Substitutions in a minibinder directed at a Blautia DUF4878 domain-containing protein

Target sequence: MCVIVAVVLLVYTLGGRSYKKTIDTFVTSQFAVDAQSIVELLPEKVVDKALEETGYSKTELVDEANDSLKKQVDSLDQSLGDDWKLSYKMTNVEDVTDDDLDDLKSNYEDINVKVSAAKTVEVEFTLKGDETEVSNSLEISVIKVDRSWYLDLYTMGNLF

Starting binder sequence: DVREIEEAFRERLARAREEIERRDPRDARERFEEALDAFKRAVRRRLKEEAGDDDDDEIERLELQFEAQFAVFELQLGFIFLFAFIRRRLRR

Predicted starting complex, target first:
Amino acid sequence: MCVIVAVVLLVYTLGGRSYKKTIDTFVTSQFAVDAQSIVELLPEKVVDKALEETGYSKTELVDEANDSLKKQVDSLDQSLGDDWKLSYKMTNVEDVTDDDLDDLKSNYEDINVKVSAAKTVEVEFTLKGDETEVSNSLEISVIKVDRSWYLDLYTMGNLF
Amino acid sequence: DVREIEEAFRERLARAREEIERRDPRDARERFEEALDAFKRAVRRRLKEEAGDDDDDEIERLELQFEAQFAVFELQLGFIFLFAFIRRRLRR
């Protein structure tokens, strides 16, 4: 047990964040009202530029996003009951083609973010309450920068 | 029918994305949120009219399901507008 745990911790600290971890964090943090974790899924240079242009601090950005998430989670509590559960699965994973990747790379060059790979991931999630449930599909684009995967701002946003 | 409502909502989202591309994302968001609120009210009114004054537990369950679905839509819509807002700032 200790050796296995030590190896897992070492690999975790030396490796970058996987695309599966990025997807997991994005999907779960929304319903946990954890915008801090979601902001950390964006490349740091993207966040820095957005804060500079708006004059917001990172704390203000996170607080505004959490207020928005809390409104929607409160509505889910009312409609599904207090003990609803999230489950999700990745139903499709596709690599972005070389041609589309070249376009994507050029979108990020102006802010010095070097994209080396990208994926489009379909996720199906279900919120199950006492008497009813809701399901939805979501298409999430992710980009690889150095050894870590981040959310892609330019292709993110399909909700159905 | 739930599927028809979901398809209509997806079409509205696609139009909102096109509008964001042409306009300030905050202005587009305000317009879309107003239209979404009107759409939500129309759906709730239609469900109540079809149920009449019925106390059926099934009708109440459908209303809760639609309200949960709308909360999911608004959460995800928030990310669309946030990311569009950030993208527009990056282009400057």
């Amino acid at each position: 047990m200790c050796v296995i745990v030590a190896v897992v911790l070492l690999v975790y600290t030396l490796g970058g964040r996987s695309y599966k971890k990025t997807i997991d964090t994005f999907v779960t943090s929304q319903f946990a009202v954890d915008a801090q974790s979601i902001v950390e899924l964006l490349p740091e240079k993207v966040v820095d530029k957005a804060l500079e242009e708006t004059g917001y601090s990172k704390t203000e950005l996170v607080d505004e996003a959490n207020d928005s998430l809390k409104k929607q989670v409160d509505s889910l509590d009312q409609s599904l009951g207090d003990d609803w559960k999230l489950s999700y699965k990745m139903t499709n994973v596709e690599d972005v083609t070389d041609d589309d990747l070249d376009d994507l790379k050029s979108n990020y060059e102006d802010i010095n973010v070097k994209v080396s790979a990208a994926k489009t991931v379909e996720v199906e999630f279900t919120l199950k309450g006492d008497e009813t449930e809701v399901s939805n599909s979501l298409e999430i684009s992710v980009i690889k920068v150095d050894r870590s995967w981040y959310l892609d701002l330019y292709t993110m946003g399909n909700l159905f | 029918d739930v599927r028809e409502i979901e398809e209509a909502f997806r079409e509205r989202l696609a139009r909102a994305r096109e509008e964001i591309e042409r306009r300030d994302p905050r202005d587009a968001r305000e317009r879309f949120e107003e239209a979404l609120d009107a759409f939500k009210r129309a759906v709730r009114r239609r469900l109540k009219e079809e149920a009449g004054d019925d106390d059926d537990d099934e009708i109440e369950r459908l209303e809760l399901q639609f309200e949960a679905q709308f909360a999911v839509f608004e959460l995800q819509l928030g990310f669309i507008f946030l990311f569009a807002f950030i993208r527009r700032r990056l282009r400057r």

The target was a DUF4878 domain-containing protein from Blautia sp. AM47-4, possibly a single domain of it. The site combined helical residues (including F26, Q30, F31, L69, Q72 and L153), strand residues (F125, V134 and N136) and the terminal loop ending in L159 and F160. The 92-residue binder lay against it mainly through helix 3, while helix 1 met the terminal loop. All structures and effects reported here came from computational prediction, and none was measured. Each variant was made from, and compared with, the current lead, initially the starting design.

The first variant was F9→Q + L13→F + I86→V. Binder F9 and L13 had packed against target F160, and binder I86 against target A50 and L153. The combination was predicted to be detrimental to binding. No reliable pose emerged. Disturbed hydrophobic packing at either patch was a plausible cause, but the substitutions could not be separated.

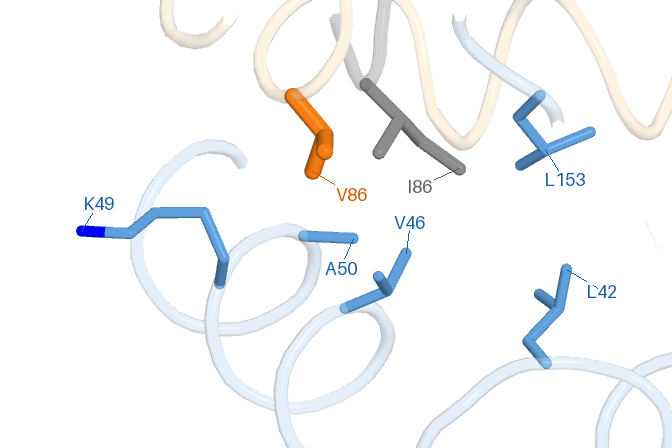
Binder I86→V near target V46, A50 and L153, with the old side chain gray, the new one orange and target residues blue. These views use one predicted model apiece and draw its polar contacts as dashes; the text goes by what most predictions agree on, which may be fewer bonds.

L64→N replaced a helix 3 leucine that lay against target S79. In the mutant, predicted binding was preserved. Asparagine also rested on S79, although binder L75 lost contact with target Q30. A small polar partner such as serine probably offered leucine little hydrophobic advantage.

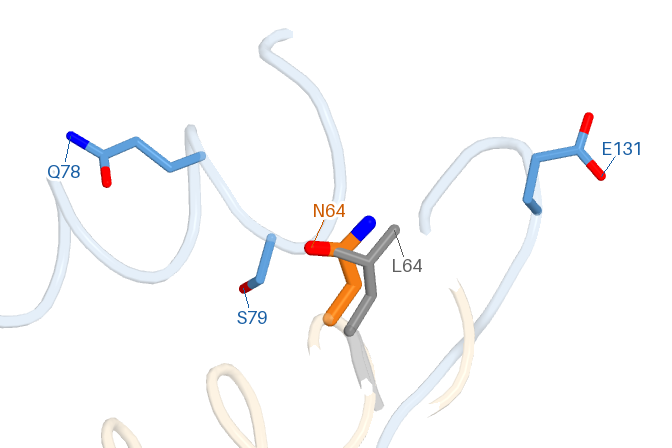
Binder L64→N with target Q78, S79 and E131.

R61→T + E67→T + Q76→F + I80→N altered helix 3. Binder R61 had grazed target E131 and T132, and binder E67 had grazed target S75 and S79. Binder Q76 had hydrogen-bonded to target N136 and, like binder I80, packed on target L159. The variant was flagged as probably far looser than the current lead, and its placement was uncertain. Removing a hydrogen-bonding group at 76 and introducing a polar one at 80 may both have mismatched the surface.

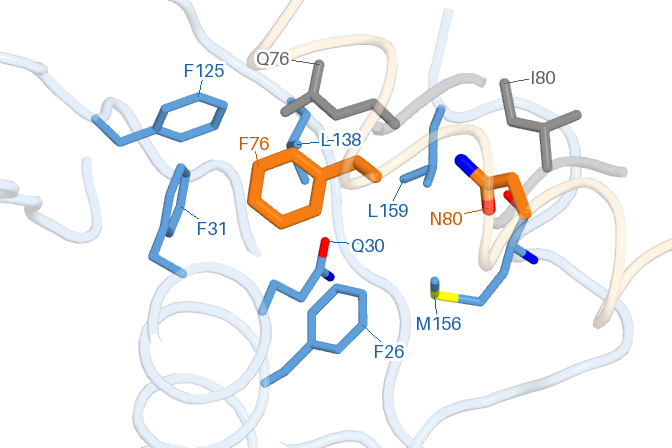
Binder Q76→F + I80→N with target F26, Q30, F31, F125 and L159.

V72→F + F73→L + L75→F changed the middle of that helix. Binder V72 had contacted target F125, binder F73 target F160, and binder L75 target Q30, F31, L69 and Q72. Relative to the current lead, the variant was predicted to bind worse. The model could not place it confidently. The added aromatic rings may have crowded the interface, although losing the ring at 73 could also have mattered.

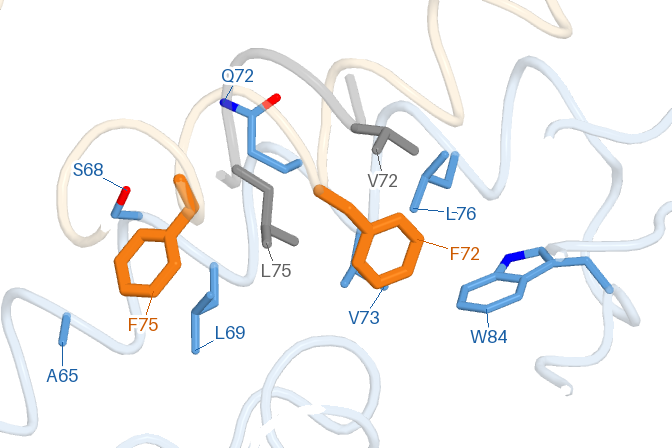
Binder L75→F + V72→F laid onto the earlier design's pose, with target L69, Q72, V73 and L76.

Q65→D replaced a binder glutamine that hydrogen-bonded to the backbone of target E133. It was annotated as lowering predicted affinity, and yielded no dependable pose. Aspartate is shorter, lacks an amide hydrogen to donate and would bring negative charge toward an acidic stretch, so the reach and neutral amide of glutamine probably suited this site.

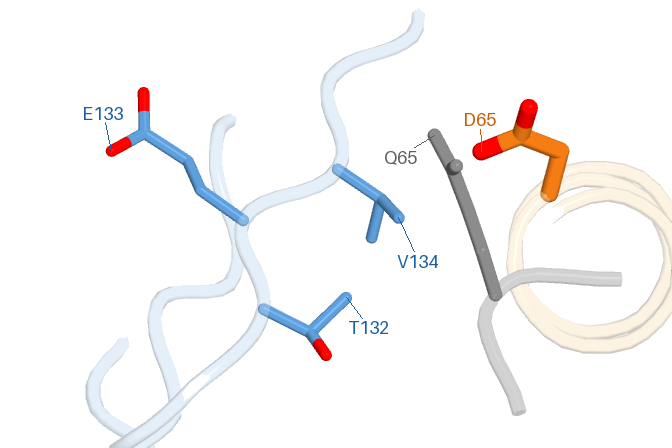
Binder Q65→D with target T132, E133 and V134.

Q65→A + I86→F + R89→G changed the same glutamine, the isoleucine against target A50 and L153, and an arginine resting on target E53. The set was likely, by prediction, to be detrimental to binding. The pose was again unresolved. Alanine could not supply the side-chain hydrogen bond at 65, and phenylalanine may have been too bulky at 86, but no individual effect was established.

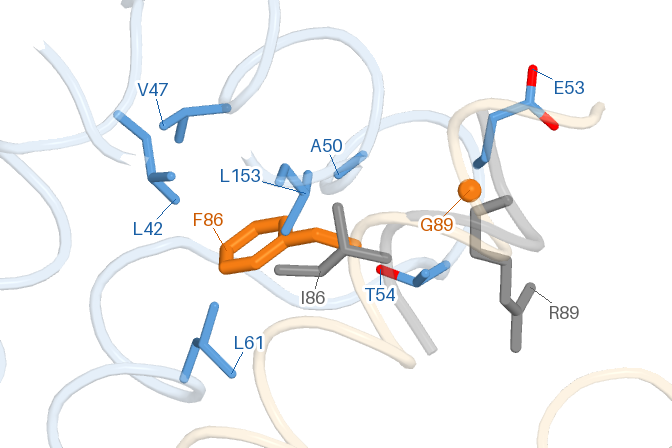
Binder I86→F + R89→G with target A50, E53, T54 and L153.

L75→I exchanged the binder leucine enclosed by target Q30, F31, L69 and Q72 for its isomer. The mutant showed enhanced predicted binding and became the current lead. Isoleucine kept the same partners. Binder A71 gained contact with target Q72 and binder L77 with target F160, while binder E74 lost its hydrogen bond to target Q72. Branching closer to the backbone may have seated the helix better without changing side-chain volume.

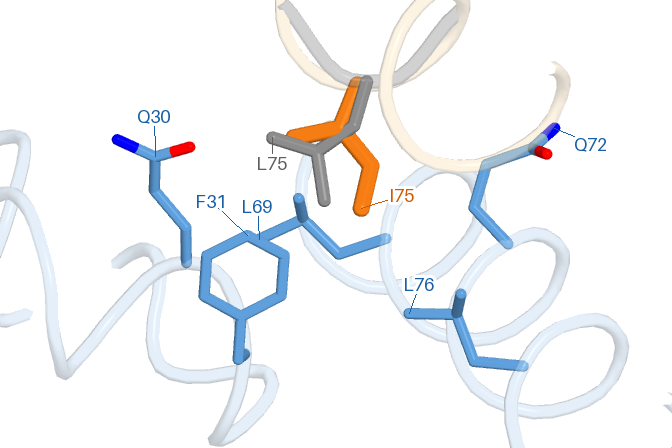
Binder L75→I with target Q30, F31, L69 and Q72.

I86→L made the reverse exchange at the binder position facing target A50 and L153. It was flagged as probably indistinguishable from the current lead and was not retained. Leucine preserved these contacts, and binder L90 now reached both residues too. This patch apparently accepted either shape of a medium aliphatic side chain.

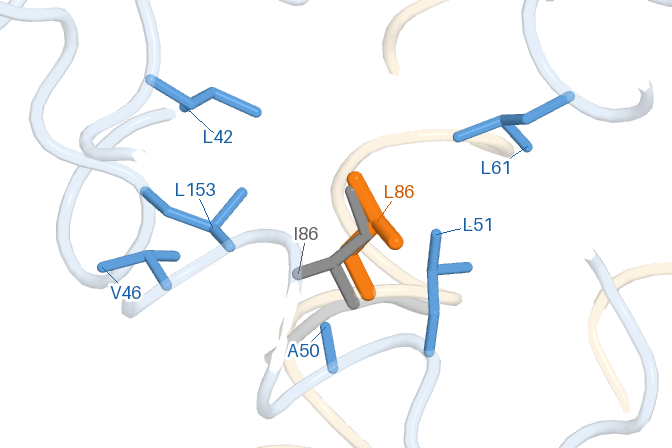
Binder I86→L with target V46, A50, L61 and L153.

E74→K reversed the charge of a binder residue lying against target Q72. Relative to the current lead, it was expected to bind about the same and was not adopted. Lysine still packed on Q72, suggesting that a long side chain of either charge sufficed. Elsewhere, binder R29 formed a hydrogen bond to target S68, and binder F83 traded target L153 and M156 for T155.

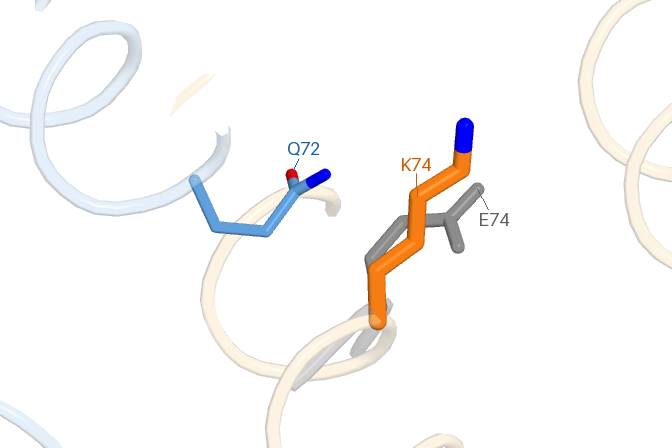
Binder E74→K with target Q72.

A68→I + L77→R + F83→L involved binder residues that had packed, respectively, on target L80 and V134, on F160, and on L153 and M156. The variant was annotated as strongly affinity-lowering in the prediction. No trustworthy pose was obtained. Extra bulk at 68, a charge in place of leucine at 77 and a smaller side chain at 83 could each have disrupted nonpolar packing.

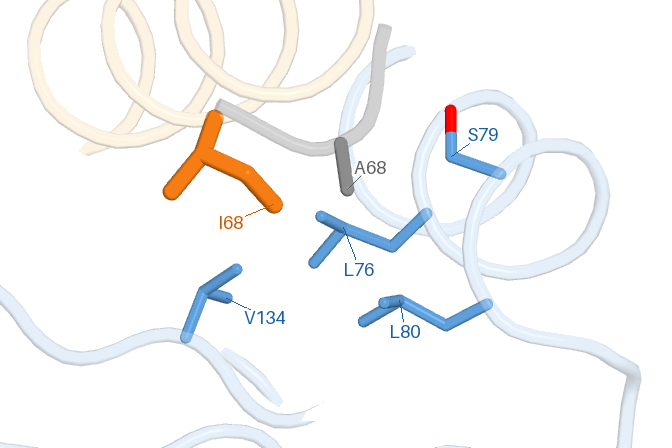
Binder A68→I with target L76, S79, L80 and V134.

R17→Y replaced a helix 1 arginine that hydrogen-bonded to target N158 and the backbone of target M156. The substitution was predicted to be neutral for binding, and the lead was unchanged. Tyrosine kept the backbone hydrogen bond and packed on target M156 and G157, which may have offset the loss of N158.

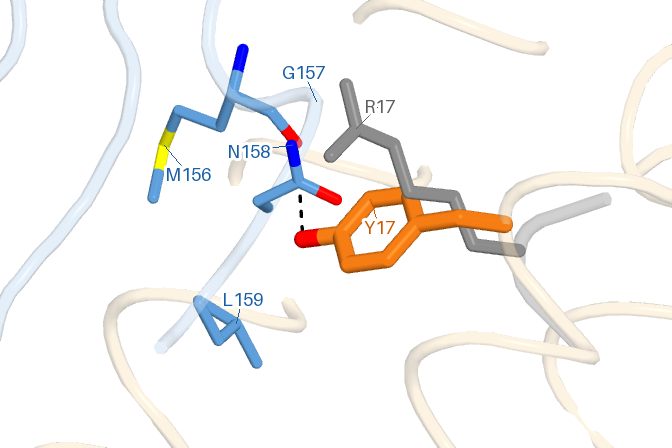
Binder R17→Y with target M156, G157, N158 and L159, the old binder laid onto the new pose.

A68→S added a hydroxyl to the binder alanine against target L80 and V134. Predicted binding of the mutant was diminished. Serine kept those contacts and hydrogen-bonded to target S79, but binder L77 and I80 lost contact with target F160. The new bond probably did not repay the cost of placing a polar group in hydrophobic surroundings.

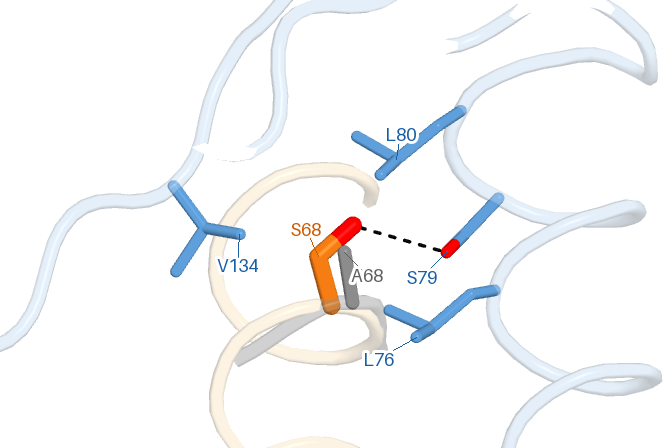
Binder A68→S with target L76, S79, L80 and V134.

R61→N + G78→T + R89→G was spread along helix 3. Binder R61 had only brushed target E131, binder G78 had no persistent partner, and binder R89 had packed on target E53 and T54. The variant was flagged as probably tighter and became the current lead, carrying I75 with it. Binder T78 packed on target A65 and L69 and hydrogen-bonded to target S68, whereas binder N61 and G89 touched the target only lightly. Binder F83 gained target I38, and binder F85 gained target Y56. Filling the space left by glycine at 78 was a plausible explanation, although that substitution was not tested alone.

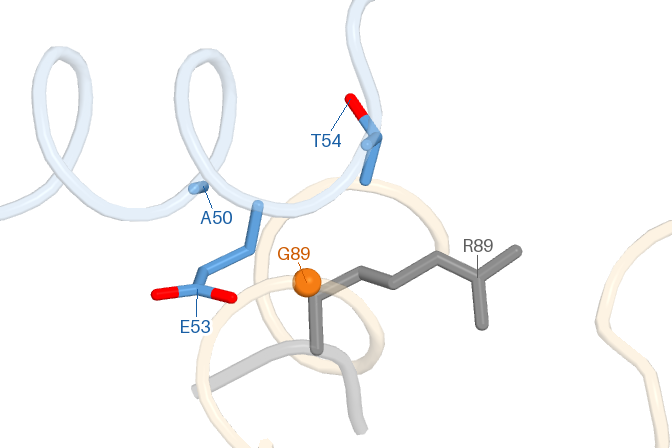
Binder R89→G with target A50, E53 and T54.

A71→Y + I75→V + Q76→K returned to the center of the interface. Binder A71 had packed on target Q72 and L76, and binder I75 on target Q30, F31, L69 and Q72. Binder Q76 had hydrogen-bonded to target Q30 and lain against L159. Relative to the current lead, far worse binding was predicted. The complex had no well-defined arrangement. Crowding at 71, underfilling at 75 and a buried charge at 76 were all possible causes.

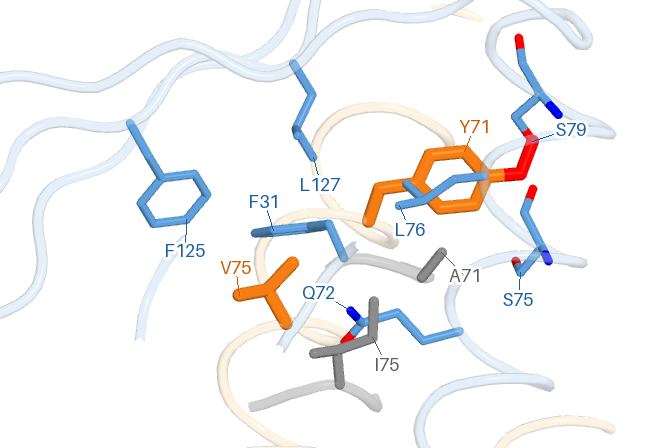
Binder I75→V + A71→Y with target F31, Q72, L76 and F125.

E60→R reversed a binder charge that had no consistent target partner. It was annotated as preserving predicted affinity and was not carried forward. Arginine likewise made no lasting contact. Some contacts shifted elsewhere, including loss of the hydrogen bond from binder Q76 to target Q30, but position 60 appeared to lie outside the interface.

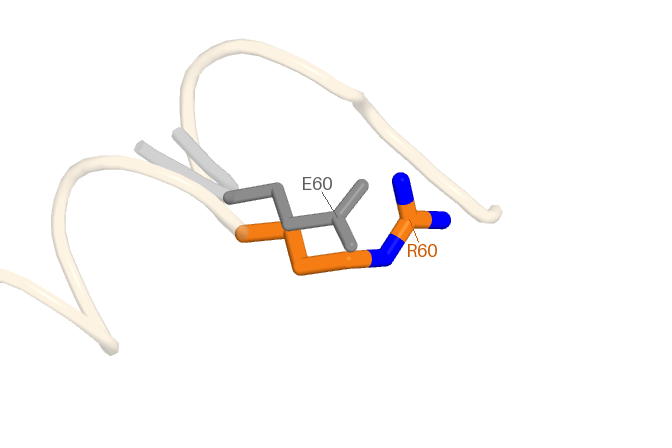
Binder E60→R, with no target residue close enough to be drawn.

L13→E + F83→M + L90→I changed three hydrophobic binder residues. L13 had contacted target F160, F83 had sat among target F26, I38, L42, L151 and L153, and L90 had met target V46, K49 and A50. The combination was expected to be detrimental to binding. Binder E13 remained against F160, binder M83 kept only L42 and L153, and binder I90 packed on target K49, A50, I111 and L153. A less completely filled pocket at 83 and a carboxylate beside an aromatic ring were plausible liabilities.

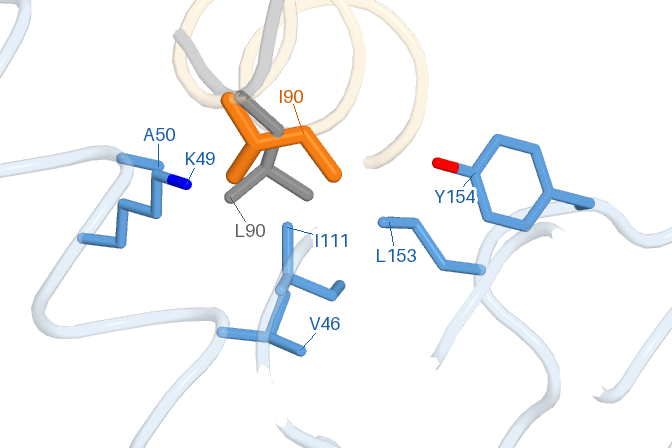
Binder L90→I with target V46, K49, A50, I111 and L153.

L13→F + A68→G + E74→Y + L90→E replaced binder residues that had packed, respectively, on target F160, on L80 and V134, on Q72, and on V46, K49 and A50. In the mutant, predicted binding was greatly diminished. The pose shifted. Binder F13 still met F160 and binder Y74 lay on target K71 and Q72, but binder G68 made only a backbone hydrogen bond to target N136, and binder E90 merely skimmed target Y154. Binder A71 also left target Q72 and L76. Loss of nonpolar packing at 68 and 90 may have unseated the helix.

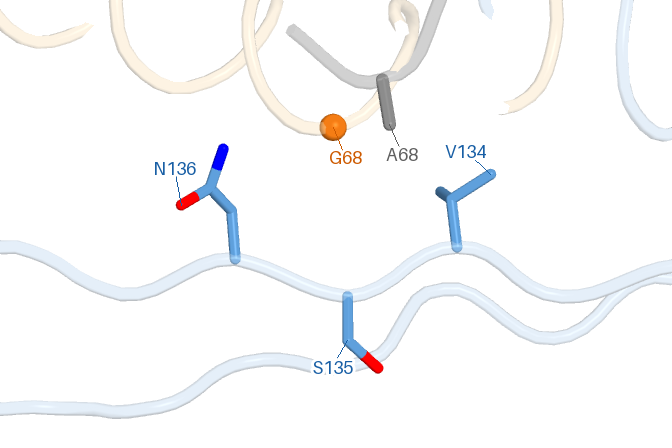
Binder A68→G with target V134, S135 and N136, the old binder laid onto the new pose.

A14→R + Q76→N + F85→V + L90→I involved both contacting helices. Binder A14 had no regular partner, and binder Q76 had hydrogen-bonded to target Q30 while packing on L159. Binder F85 had covered target T54, Y56 and L61, and binder L90 target V46, K49 and A50. The variant was flagged as probably tighter and became the current lead. Binder N76 hydrogen-bonded to the backbone of target L159 and packed on L159 and F160. Binder V85 kept only Y56, binder I90 met target A50, I111 and Y154, and binder R14 stayed clear of the target. Binder N61 also gained a hydrogen bond to the target E131 backbone. The shorter amide at 76 may have held the terminal loop better, but none of these changes was isolated, and L90→I had also appeared in a variant predicted to be weaker.

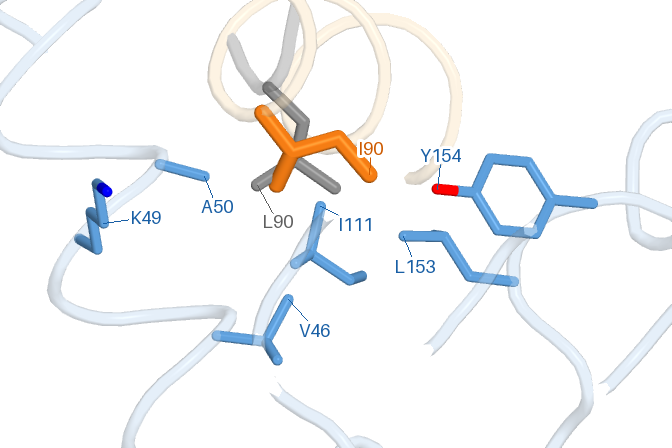
Binder L90→I with target V46, A50, I111 and Y154.

This design was the best overall, with a confidently modelled interface and far better predicted binding than the start. It carried A14→R + R61→N + L75→I + Q76→N + G78→T + F85→V + R89→G + L90→I.

Final binder sequence: DVREIEEAFRERLRRAREEIERRDPRDARERFEEALDAFKRAVRRRLKEEAGDDDDDEIENLELQFEAQFAVFEINLTFIFLFAVIRRGIRR

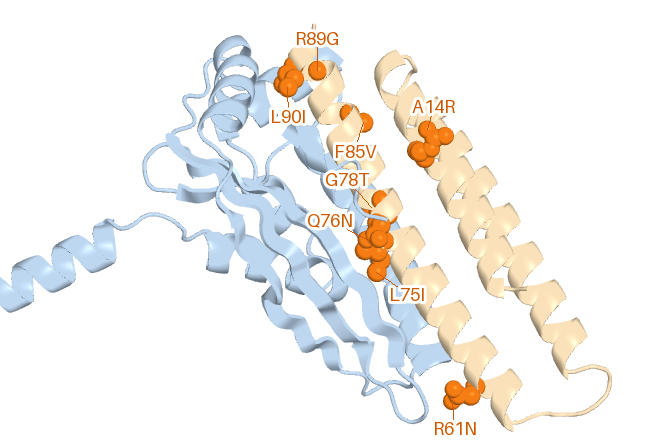
The final complex, with the target pale blue, the binder pale orange and side chains that differ from the start shown as orange spheres.

The predictions favored a closely fitted, largely hydrophobic face on binder helix 3. Isoleucine was preferred to leucine at binder position 75, against target F31 and L69, and alanine to serine at 68, against target L80 and V134. The best design also kept small residues at 71 and 72, phenylalanines at 79 and 83 in the region lined by target F26, I38 and L153, and aliphatic residues at 86 and 90. Binder F9, L13, F73 and I80 surrounded target F160.

Favored polar groups were mostly neutral: glutamine at binder 65 toward the target's T132 and E133 and, on evidence from combined substitutions only, threonine at 78 toward target S68 and asparagine at 76 toward the target L159 backbone. Binder positions 17, 60, 64 and 74 tolerated the single changes tried. The predictions argued directly against aspartate at 65 and serine at 68 and, less conclusively, against added bulk at 68, 71, 72 and 75, a smaller residue at 83, and charges at the hydrophobic contacts.